# Side-chain swaps in a nanobody against a thioesterase

Target thioesterase: MRPGSVDRWPFSFLDTIRYGDLDANRHLNNVVYLQFFEDARIAYVASLVPGRDVAESDGFGVIFAEAHINYRAPAFYEETIRTWIRPFALRRSSFRMAFRMVAEGDGRLLAEGWGALVGYDYAAGRAAPLADELVAALRRAGAADSEIDALSDLHEHPSQPAPPAPPTPTPPPAPRDPLPNLEA

Starting nanobody: QVQLVETGGGLVQPGGSLRLSCAASGFTFSDYFMGWARQVPGKGLEWVSYIFRRGNPIYQDSVKGRFTISRDNAKSTVYLQMNSLKPEDTAVYYCATHNFSFGSPEPKESWGQGTQVTVSS

Modelled complex:
């Protein structure tokens, strides 16, 4: 992999493949790639708003709406995977995150794609604009480009889809500061 | 029903160490990231550390290098090893769990009862 293809990306996250992550052919199970992306996405949002609770990152009024993934190579037990993240296509009520998953040991491109996050008011159970603090951090990270520039570096890229409709309502999120213990 | 039970708090001198434990039940522990937050007297609740389902930790800047979070999925337990404790670390420490599922509209979180940590001479 060329050094320049991800060297301007703002964030990466490491995971190591566990035995339980494998399919019957001893390859990384295709669904586990999405878990790597999920964990990297959570860690990235935490890095954008470091004064806020990590759990409130999903409560920053965003919900994950869409995933697009291309599987490029198999991955194996005990390999370390670096997931690179770049935000893009920032809009009033949505943004996207591009990812590239690379085997740390040999540089193989394992998977690449993107996901969409949509503004969502969990207390009201409906679509909402993105929180101002998150928008500011995303602009500092270069997400304001409306084109899929992160995916244009990946060969041919898919067209940018519109954000999907918000999902069904969810229970209210925890308060801005998590409450003291909850007795079971 | 989810239960989180913290233990290991107490009184300790500055520079000392404590190890907090949080025993979890009522959910598939290995699918959840786990964490610790603390309530400093007279202030709001602040996060301390979280550990992802595959064992990757993250830490608030004020505790990096001094605290270590870990998990034992076989015992459904998360730990917080706290070294080089300072009076500023005095707080009620809460264990927390959160399930971020790909495509799920409903994040789930649960909190324990809390355990007091007091750092004073």
């Amino acid at each position: 992999m060329r050094p320049g293809s991800v060297d301007r990306w703002p964030f990466s996250f490491l995971d190591t493949i566990r035995y339980g992550d494998l399919d019957a052919n001893r390859h990384l199970n295709n669904v586990v790639y999405l878990q790597f992306f999920e964990d990297a996405r959570i860690a990235y949002v935490a890095s954008l708003v470091p004064g806020r609770d990590v759990a409130e990152s999903d409560g920053f009024g965003v919900i994950f709406a869409e995933a697009h993934i291309n599987y490029r190579a198999p991955a194996f037990y005990e390999e370390t995977i670096r997931t690179w993240i770049r935000p893009f296509a920032l809009r009033r009520s949505s943004f996207r995150m591009a990812f590239r998953m690379v085997a740390e040991g040999d540089g193989r491109l394992l998977a690449e794609g993107w996901g969409a996050l949509v503004g969502y008011d969990y207390a009201a159970g409906r679509a909402a604009p993105l929180a101002d603090e998150l928008v500011a951090a995303l602009r500092r990270a270069g997400a304001a480009d409306s084109e899929i520039d992160a995916l244009s570096d990946l060969h041919e890229h898919p067209s940018q889809p519109a954000p999907p409709a918000p999902p069904t309502p969810t229970p209210p999120p925890a308060p801005r500061d998590p409450l003291p213990n909850l007795e079971a | 029903q989810v239960q989180l039970v913290e233990t290991g708090g107490g009184l300790v001198q500055p520079g000392g160490s404590l190890r907090l434990s949080c025993a979890a039940s009522g959910f598939t522990f290995s699918d959840y990231f786990m964490g610790w937050a603390r309530q400093v007297p007279g202030k709001g609740l602040e996060w301390v550390s979280y550990i992802f389902r595959r064992g990757n930790p993250i830490y608030q800047d004020s505790v990096k290098g001094r605290f270590t979070i870990s998990r034992d999925n076989a015992k459904s337990t998360v730990y917080l090893q706290m070294n080089s404790l300072k009076p500023e670390d005095t707080a009620v420490y809460y264990c927390a769990t959160h399930n971020f599922s790909f495509g799920s509209p409903e994040p789930k979180e649960s909190w324990g009862q809390g355990t007091q940590v007091t750092v004073s001479s």

All structures and binding effects were computed rather than measured, and may be mistaken.

## Step 1: R54H + G103V + E109R

The swaps fell in CDR2 (R54) and CDR3 (G103, E109) of the starting binder, which had no reliable pose from which to read contacts. The model expected binding to rise sharply, and this became the best design so far.

Binder H54 hydrogen-bonded to target R18 and D21 and lay against F36. Binder R109 formed a salt bridge with target D53 and a hydrogen bond to the A55 backbone, while binder V103 made no lasting contact. Reversing the charge beside target D53 and E56 plausibly helped, although no swap was tested alone.

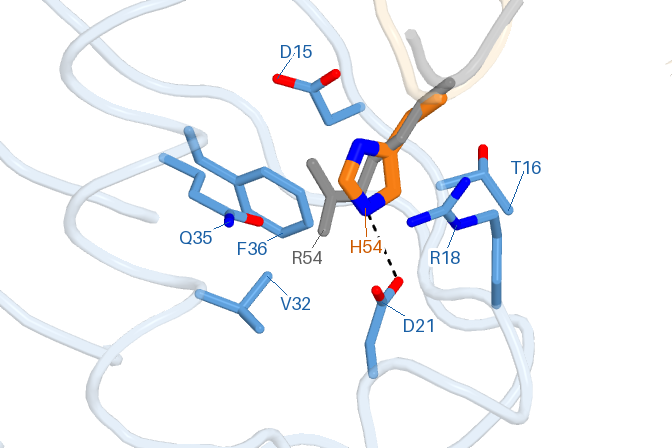
R54H near target R18, D21 and F36, with the old side chain gray, the new one orange and target residues blue. These views use one predicted model apiece and draw its polar contacts as dashes; only those that persist from model to model count as bonds in the text.

## Step 2: R53T + H54W + R109Y

Binder R53 had formed salt bridges with target E38 and D39, binder H54 had bonded to target R18 and D21, and binder R109 had paired with target D53. The swaps greatly weakened predicted affinity and were dropped. The variant could not be placed reliably, perhaps because neutral residues had replaced arginines facing an acidic surface.

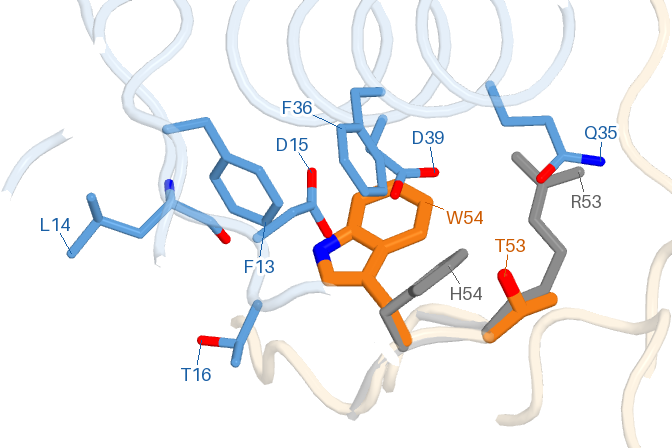
H54W and R53T, overlaid on the earlier pose, near target Q35, F36 and D39.

## Step 3: R53K + N56F

Binder R53 had paired with target E38 and D39, while binder N56 had rested on target F13 and hydrogen-bonded to the L14 backbone. The model suggested that affinity ended far lower, so neither swap was kept. No dependable pose emerged. Lysine preserved the charge but may have lacked arginine's bonding geometry, or phenylalanine may have crowded the target strand.

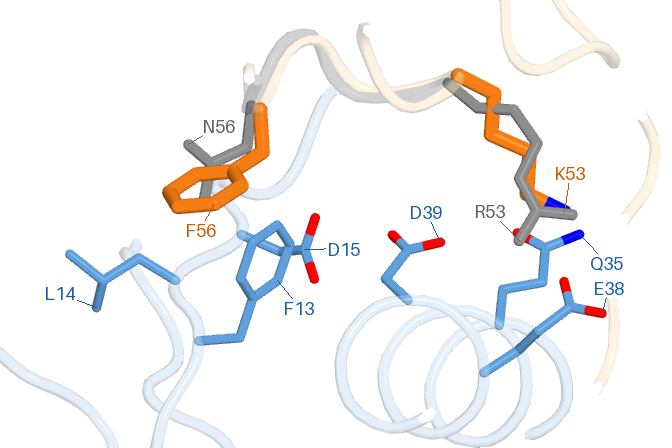
R53K and N56F, overlaid on the earlier pose, near target F13, L14, E38 and D39.

## Step 4: F33Y + H54Y + H98I

Binder F33 and H98 had leaned on target I42 and A55, respectively, and binder H54 had bonded to target R18 and D21. The computed effect was a steep drop in affinity, and the set was discarded. With the pose unresolved, contacts could not show which swap was responsible.

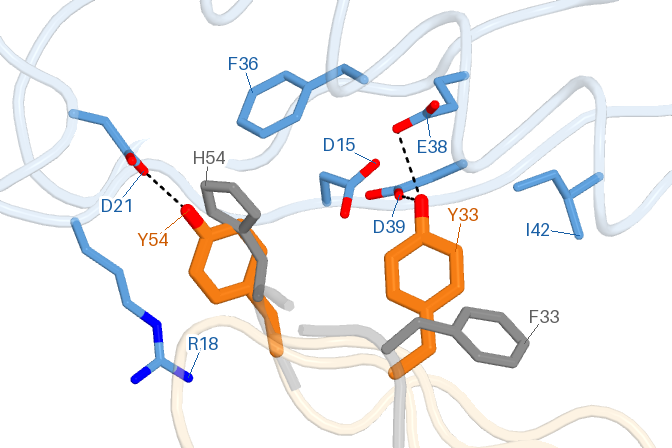
H54Y and F33Y near target R18, D21, F36 and I42.

## Step 5: H54W + F102H + R109K

Binder H54 had sat against target R18, D21 and F36, binder F102 had grazed target E38 and F64, and binder R109 had paired with target D53. So edited, the binder was predicted to bind far less strongly and was set aside. It had no settled pose. As in steps 2 and 4, a bulky aromatic ring at binder position 54 may have fitted poorly, though other swaps always accompanied it.

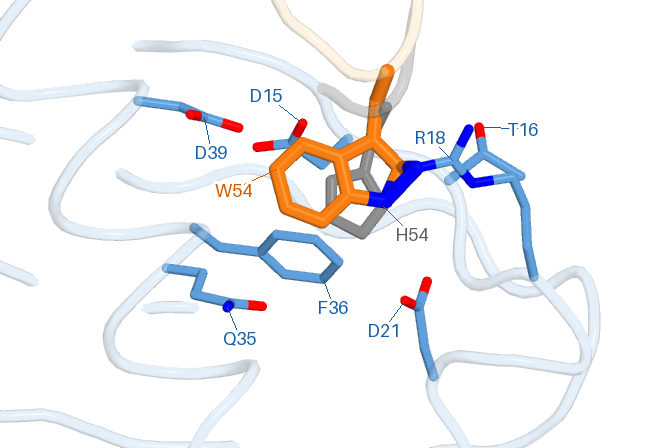
H54W near target R18, D21, Q35 and F36.

## Step 6: H54R + I58L

Binder H54 had hydrogen-bonded to target R18 and D21, and binder I58 had rested on target F13. The model expected binding to hold roughly level, leaving the step 1 design in place.

Binder R54 formed a salt bridge with target D21 and a hydrogen bond to Q35, but lay near the positive target R18. Binder L58 only brushed target A46, and binder R53 lost its backbone hydrogen bond to target R18. Gains and losses may have cancelled, and histidine was apparently not essential to the first step's gain.

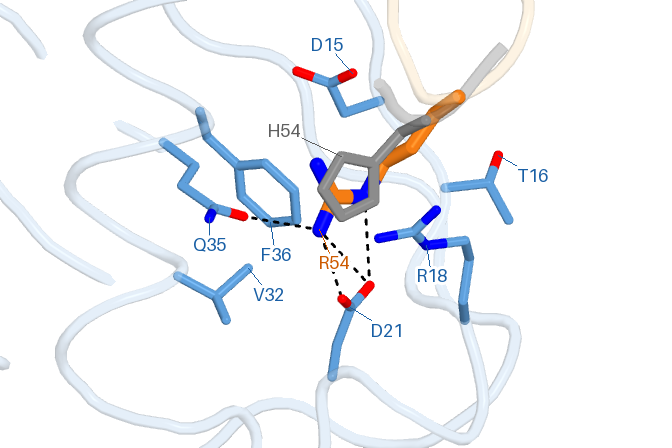
H54R near target R18, D21, Q35 and F36.

## Step 7: F102Y + P107G

In CDR3, binder F102 had skimmed target E38 and F64, and binder P107 had lain against target Y122. The swaps left predicted affinity about as it was and were not adopted.

In a shifted pose, binder Y102 met target L34 and F64, binder F33 and I58 reached target V54, and binder G107 had no stable partner. The new packing may have offset the lost proline contact.

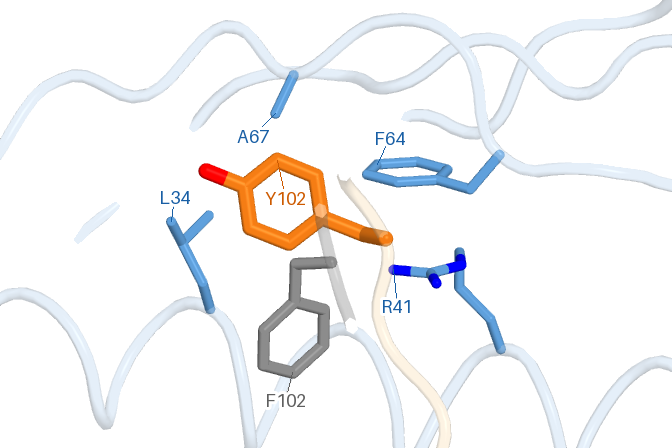
F102Y near target L34 and F64, with the old binder overlaid on the new pose.

## Step 8: N56G + P57A

Binder N56 had contacted target F13 and the L14 backbone, whereas binder P57 had only grazed target F13. The model suggested higher affinity than before, making this the best design so far.

Both new residues touched the target only lightly. Binder H54, however, gained packing against target D15 and a backbone-to-backbone hydrogen bond with T16, while binder F33 left target I42. A more flexible CDR2 may have settled closer to the target backbone.

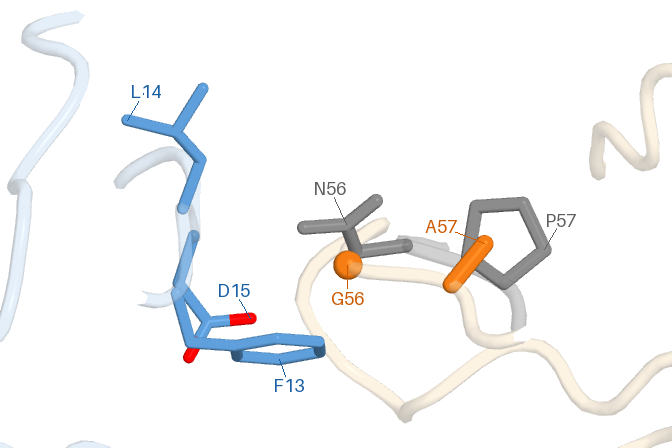
N56G and P57A near target F13, L14 and D15.

## Step 9: G55D + G56A

Binder G55 had made glancing contact with target D15, as had binder G56 with target F13, L14 and D15. The modelled effect was a rise in affinity, and both swaps were carried forward.

The pose moved, with binder A56 against target F13 and binder D55 just reaching target R18. Binder F33 regained target I42, and binder H54 bonded to target Q35 while releasing D15 and T16. Binder S30 lost a backbone hydrogen bond to target R18. Alanine's methyl group plausibly suited the aromatic ring, but its contribution was not isolated.

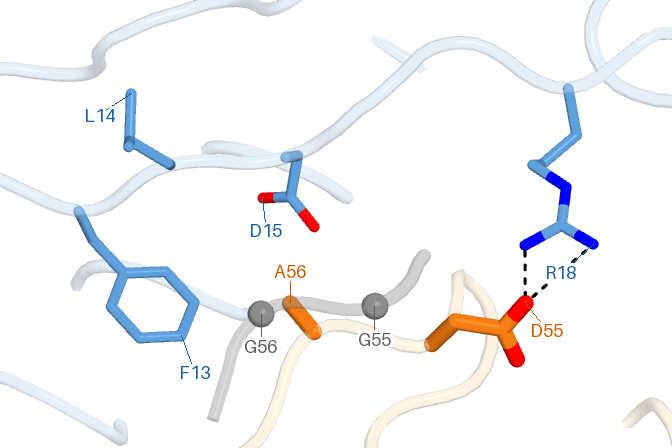
G56A and G55D near target F13, D15 and R18.

## Step 10: S104F + P105E + E106P

None of these CDR3 residues had held steady contact with the target. With the swaps, the binder was expected to bind less strongly, so the step 9 design stayed.

In an altered pose, binder F104 met target I63 and Y120, binder P106 pressed on target Y122, and binder E105 grazed it. Binder F102 also gained a backbone hydrogen bond with target F64. These added contacts did not explain the decline.

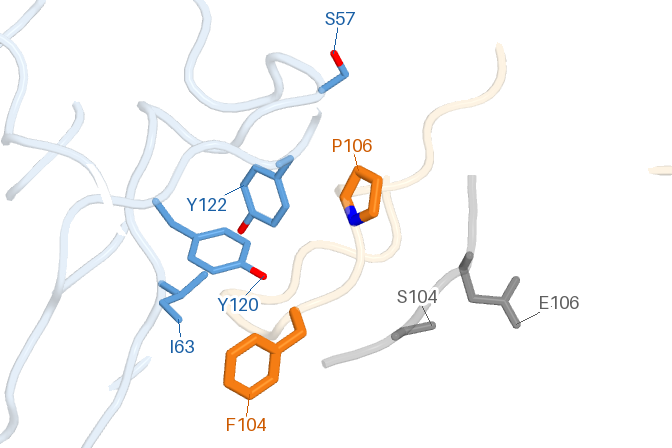
S104F and E106P near target I63, Y120 and Y122, with the old binder overlaid on the new pose.

## Step 11: F33R + R53Y + R109K

Binder F33 had covered target I42, while salt bridges had joined binder R53 to target E38 and binder R109 to target D53 and E56. The model expected binding to fall steeply, and the swaps were dropped. No trustworthy pose remained, possibly because a charge had been put beside a hydrophobic residue and target E38 had lost its partner.

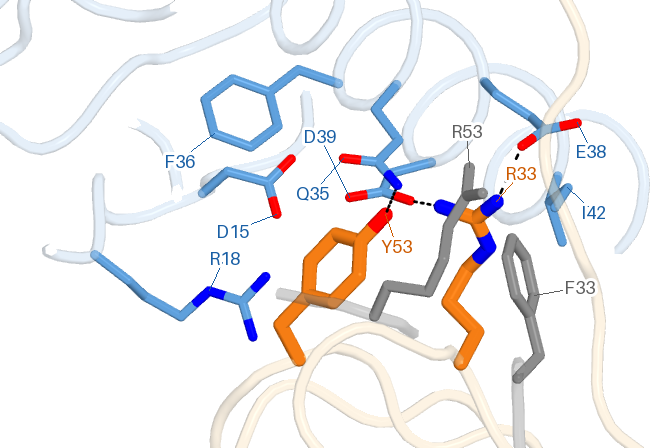
F33R and R53Y near target E38, D39 and I42.

## Step 12: S30W + F102I

Binder S30 had lacked a steady partner, and binder F102 had rested on target I63. The pair weakened predicted affinity and was not kept.

Binder W30 found no partner either. As the pose shifted, binder I102 met target F64 and binder P107 reached target S57 and Y122, but binder F100 lost target A55. The rearranged CDR3 may have fitted less well.

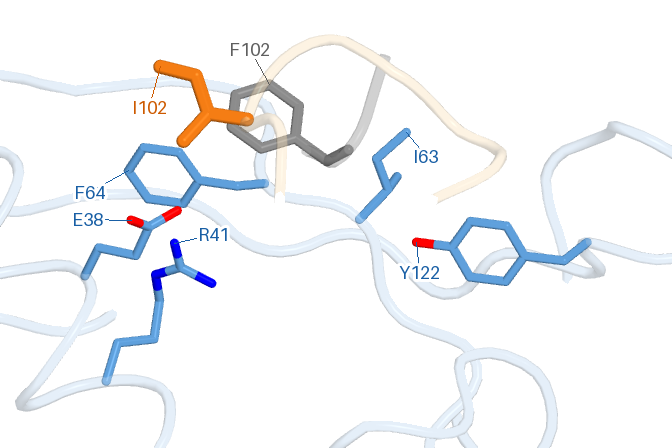
F102I near target I63 and F64.

## Step 13: F102I + E106P

Binder F102 had contacted target I63, while binder E106 had made no lasting contact. The model suggested lower affinity than before, and the best design so far was unchanged.

The binder shifted, placing its I102 against target E38 and F64 and its P106 against target Y122. Target V54 gained binder I58 but lost binder F100. Isoleucine again coincided with reduced F100 packing, hinting that a ring at 102 helped seat the loop.

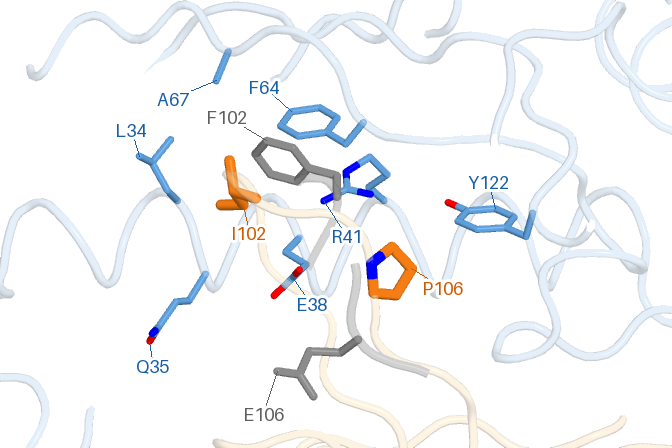
F102I and E106P near target E38, F64 and Y122, with the old binder overlaid on the new pose.

## Step 14: Y50K + F52V + R53G

Binder Y50 had hydrogen-bonded to target D53 and lain along V54 and A55. Binder F52 had nestled against target F13, D39 and I42, and binder R53 had paired with target E38. The computed result was a large loss of affinity, and the variant was discarded. It could not be placed with confidence, probably because aromatic packing and a salt bridge were removed together.

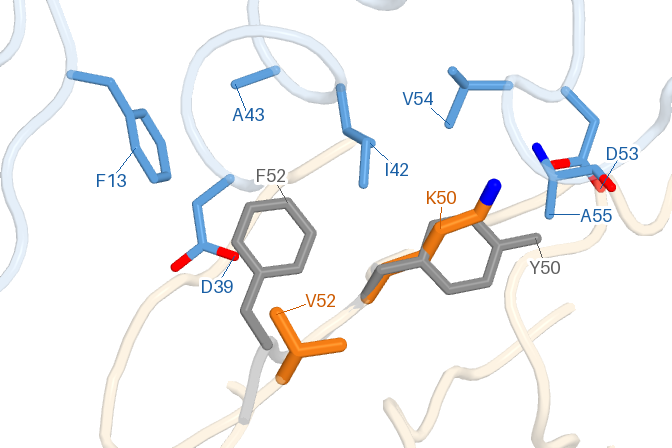
Y50K and F52V, overlaid on the earlier pose, near target F13, I42 and D53.

## Step 15: F52L + H54R

Binder F52 had touched target F13, D39 and I42, and binder H54 had bonded to target D21 and Q35. Thus changed, the binder was predicted to bind much less strongly, and neither swap was retained.

In a displaced pose, binder L52 kept target D39 and I42, but both it and binder I58 lost target F13. Binder R54 formed salt bridges with target D21 and D39, close to the like-charged R18. Since H54R had been tolerated in step 6, albeit in a different loop sequence, losing the phenyl ring seemed the likelier cause.

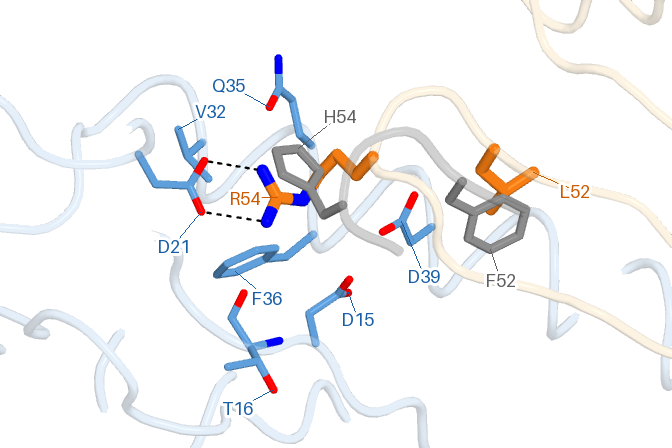
H54R and F52L near target D21, Q35, F36 and D39.

## Step 16: F33Y + H54R + F102I

Binder F33 and F102 had lain on target I42 and I63, respectively, and binder H54 had bonded to target D21 and Q35. The model expected binding to fall, and the set was dropped.

Binder Y33 kept target I42, and binder R54 engaged target D21 and Q35. Binder I102 only skimmed target F64, and binder F100 lost target V54. Looser CDR3 packing was again a plausible cause.

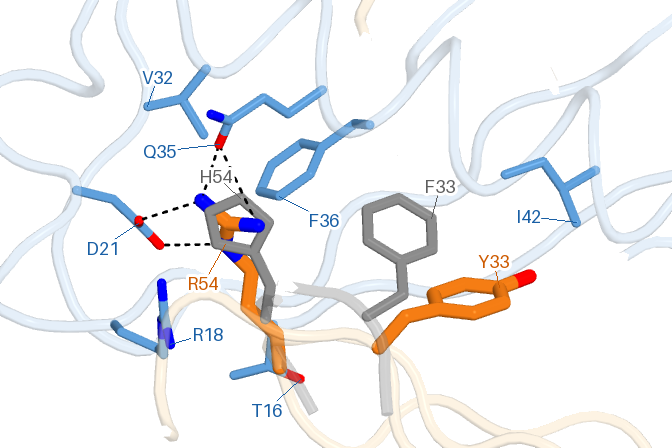
H54R and F33Y near target D21, Q35 and I42.

## Step 17: F33Y + Y50D

Binder F33 had contacted target I42, and binder Y50 had spanned target D53, V54 and A55. The swaps severely weakened predicted affinity and were not adopted.

Binder Y33 kept its packing and added hydrogen bonds to target E38 and D39, but binder D50 sat near the negative target D53. The pose moved, and binder W47, H54 and I58 lost contacts. Charge repulsion and the missing ring at position 50 probably outweighed the new bonds.

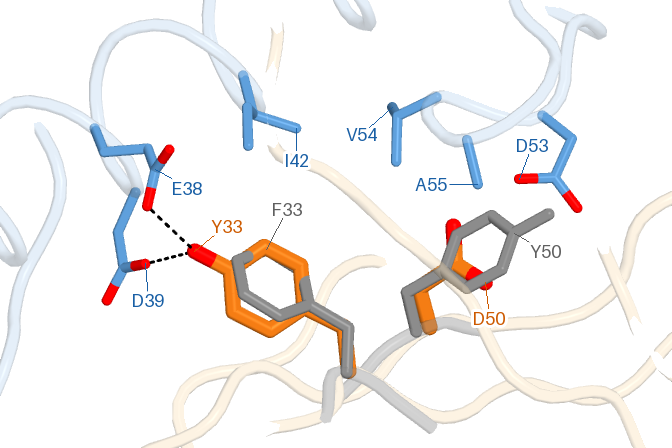
F33Y and Y50D near target E38, D39, I42 and D53.

## The resulting design

The step 9 design was best overall, carrying R54H + G55D + N56A + P57A + G103V + E109R. It was predicted to bind far better than the start, with moderate confidence in its interface.

Final sequence: QVQLVETGGGLVQPGGSLRLSCAASGFTFSDYFMGWARQVPGKGLEWVSYIFRHDAAIYQDSVKGRFTISRDNAKSTVYLQMNSLKPEDTAVYYCATHNFSFVSPEPKRSWGQGTQVTVSS

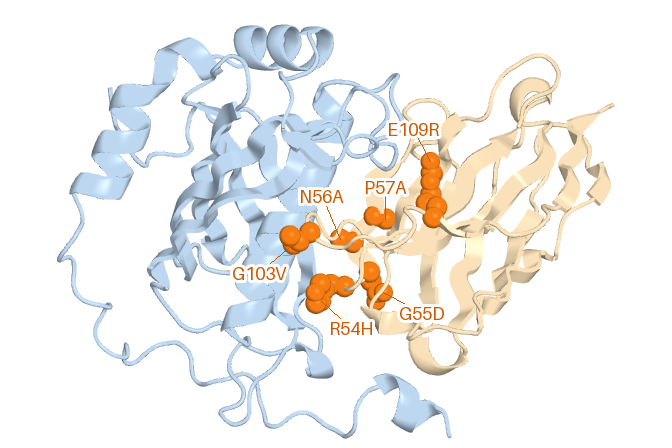
The final complex, with the target pale blue, the binder pale orange and side chains that differ from the start as orange spheres.

## What the predictions favored

The predictions favored an aromatic core: binder F33, F52 and F100 around target I42, binder F102 on target I63, and binder Y50 along target D53 to A55, supported by binder W47 and H98. Binder I58 and a small residue at 56 added hydrophobic contact with target F13.

Around that core, they favored arginines at binder positions 53 and 109, the former facing target E38 and the latter target D53 and E56. Binder position 54 suited a hydrogen-bonding partner for target D21 and Q35, with arginine offering no evident advantage over histidine.

Although no swap was tested alone, the predictions argued against removing the rings at binder positions 50, 52 and 102, replacing either arginine even with lysine, putting a bulky aromatic at 54 or 56, or setting an acid beside target D53.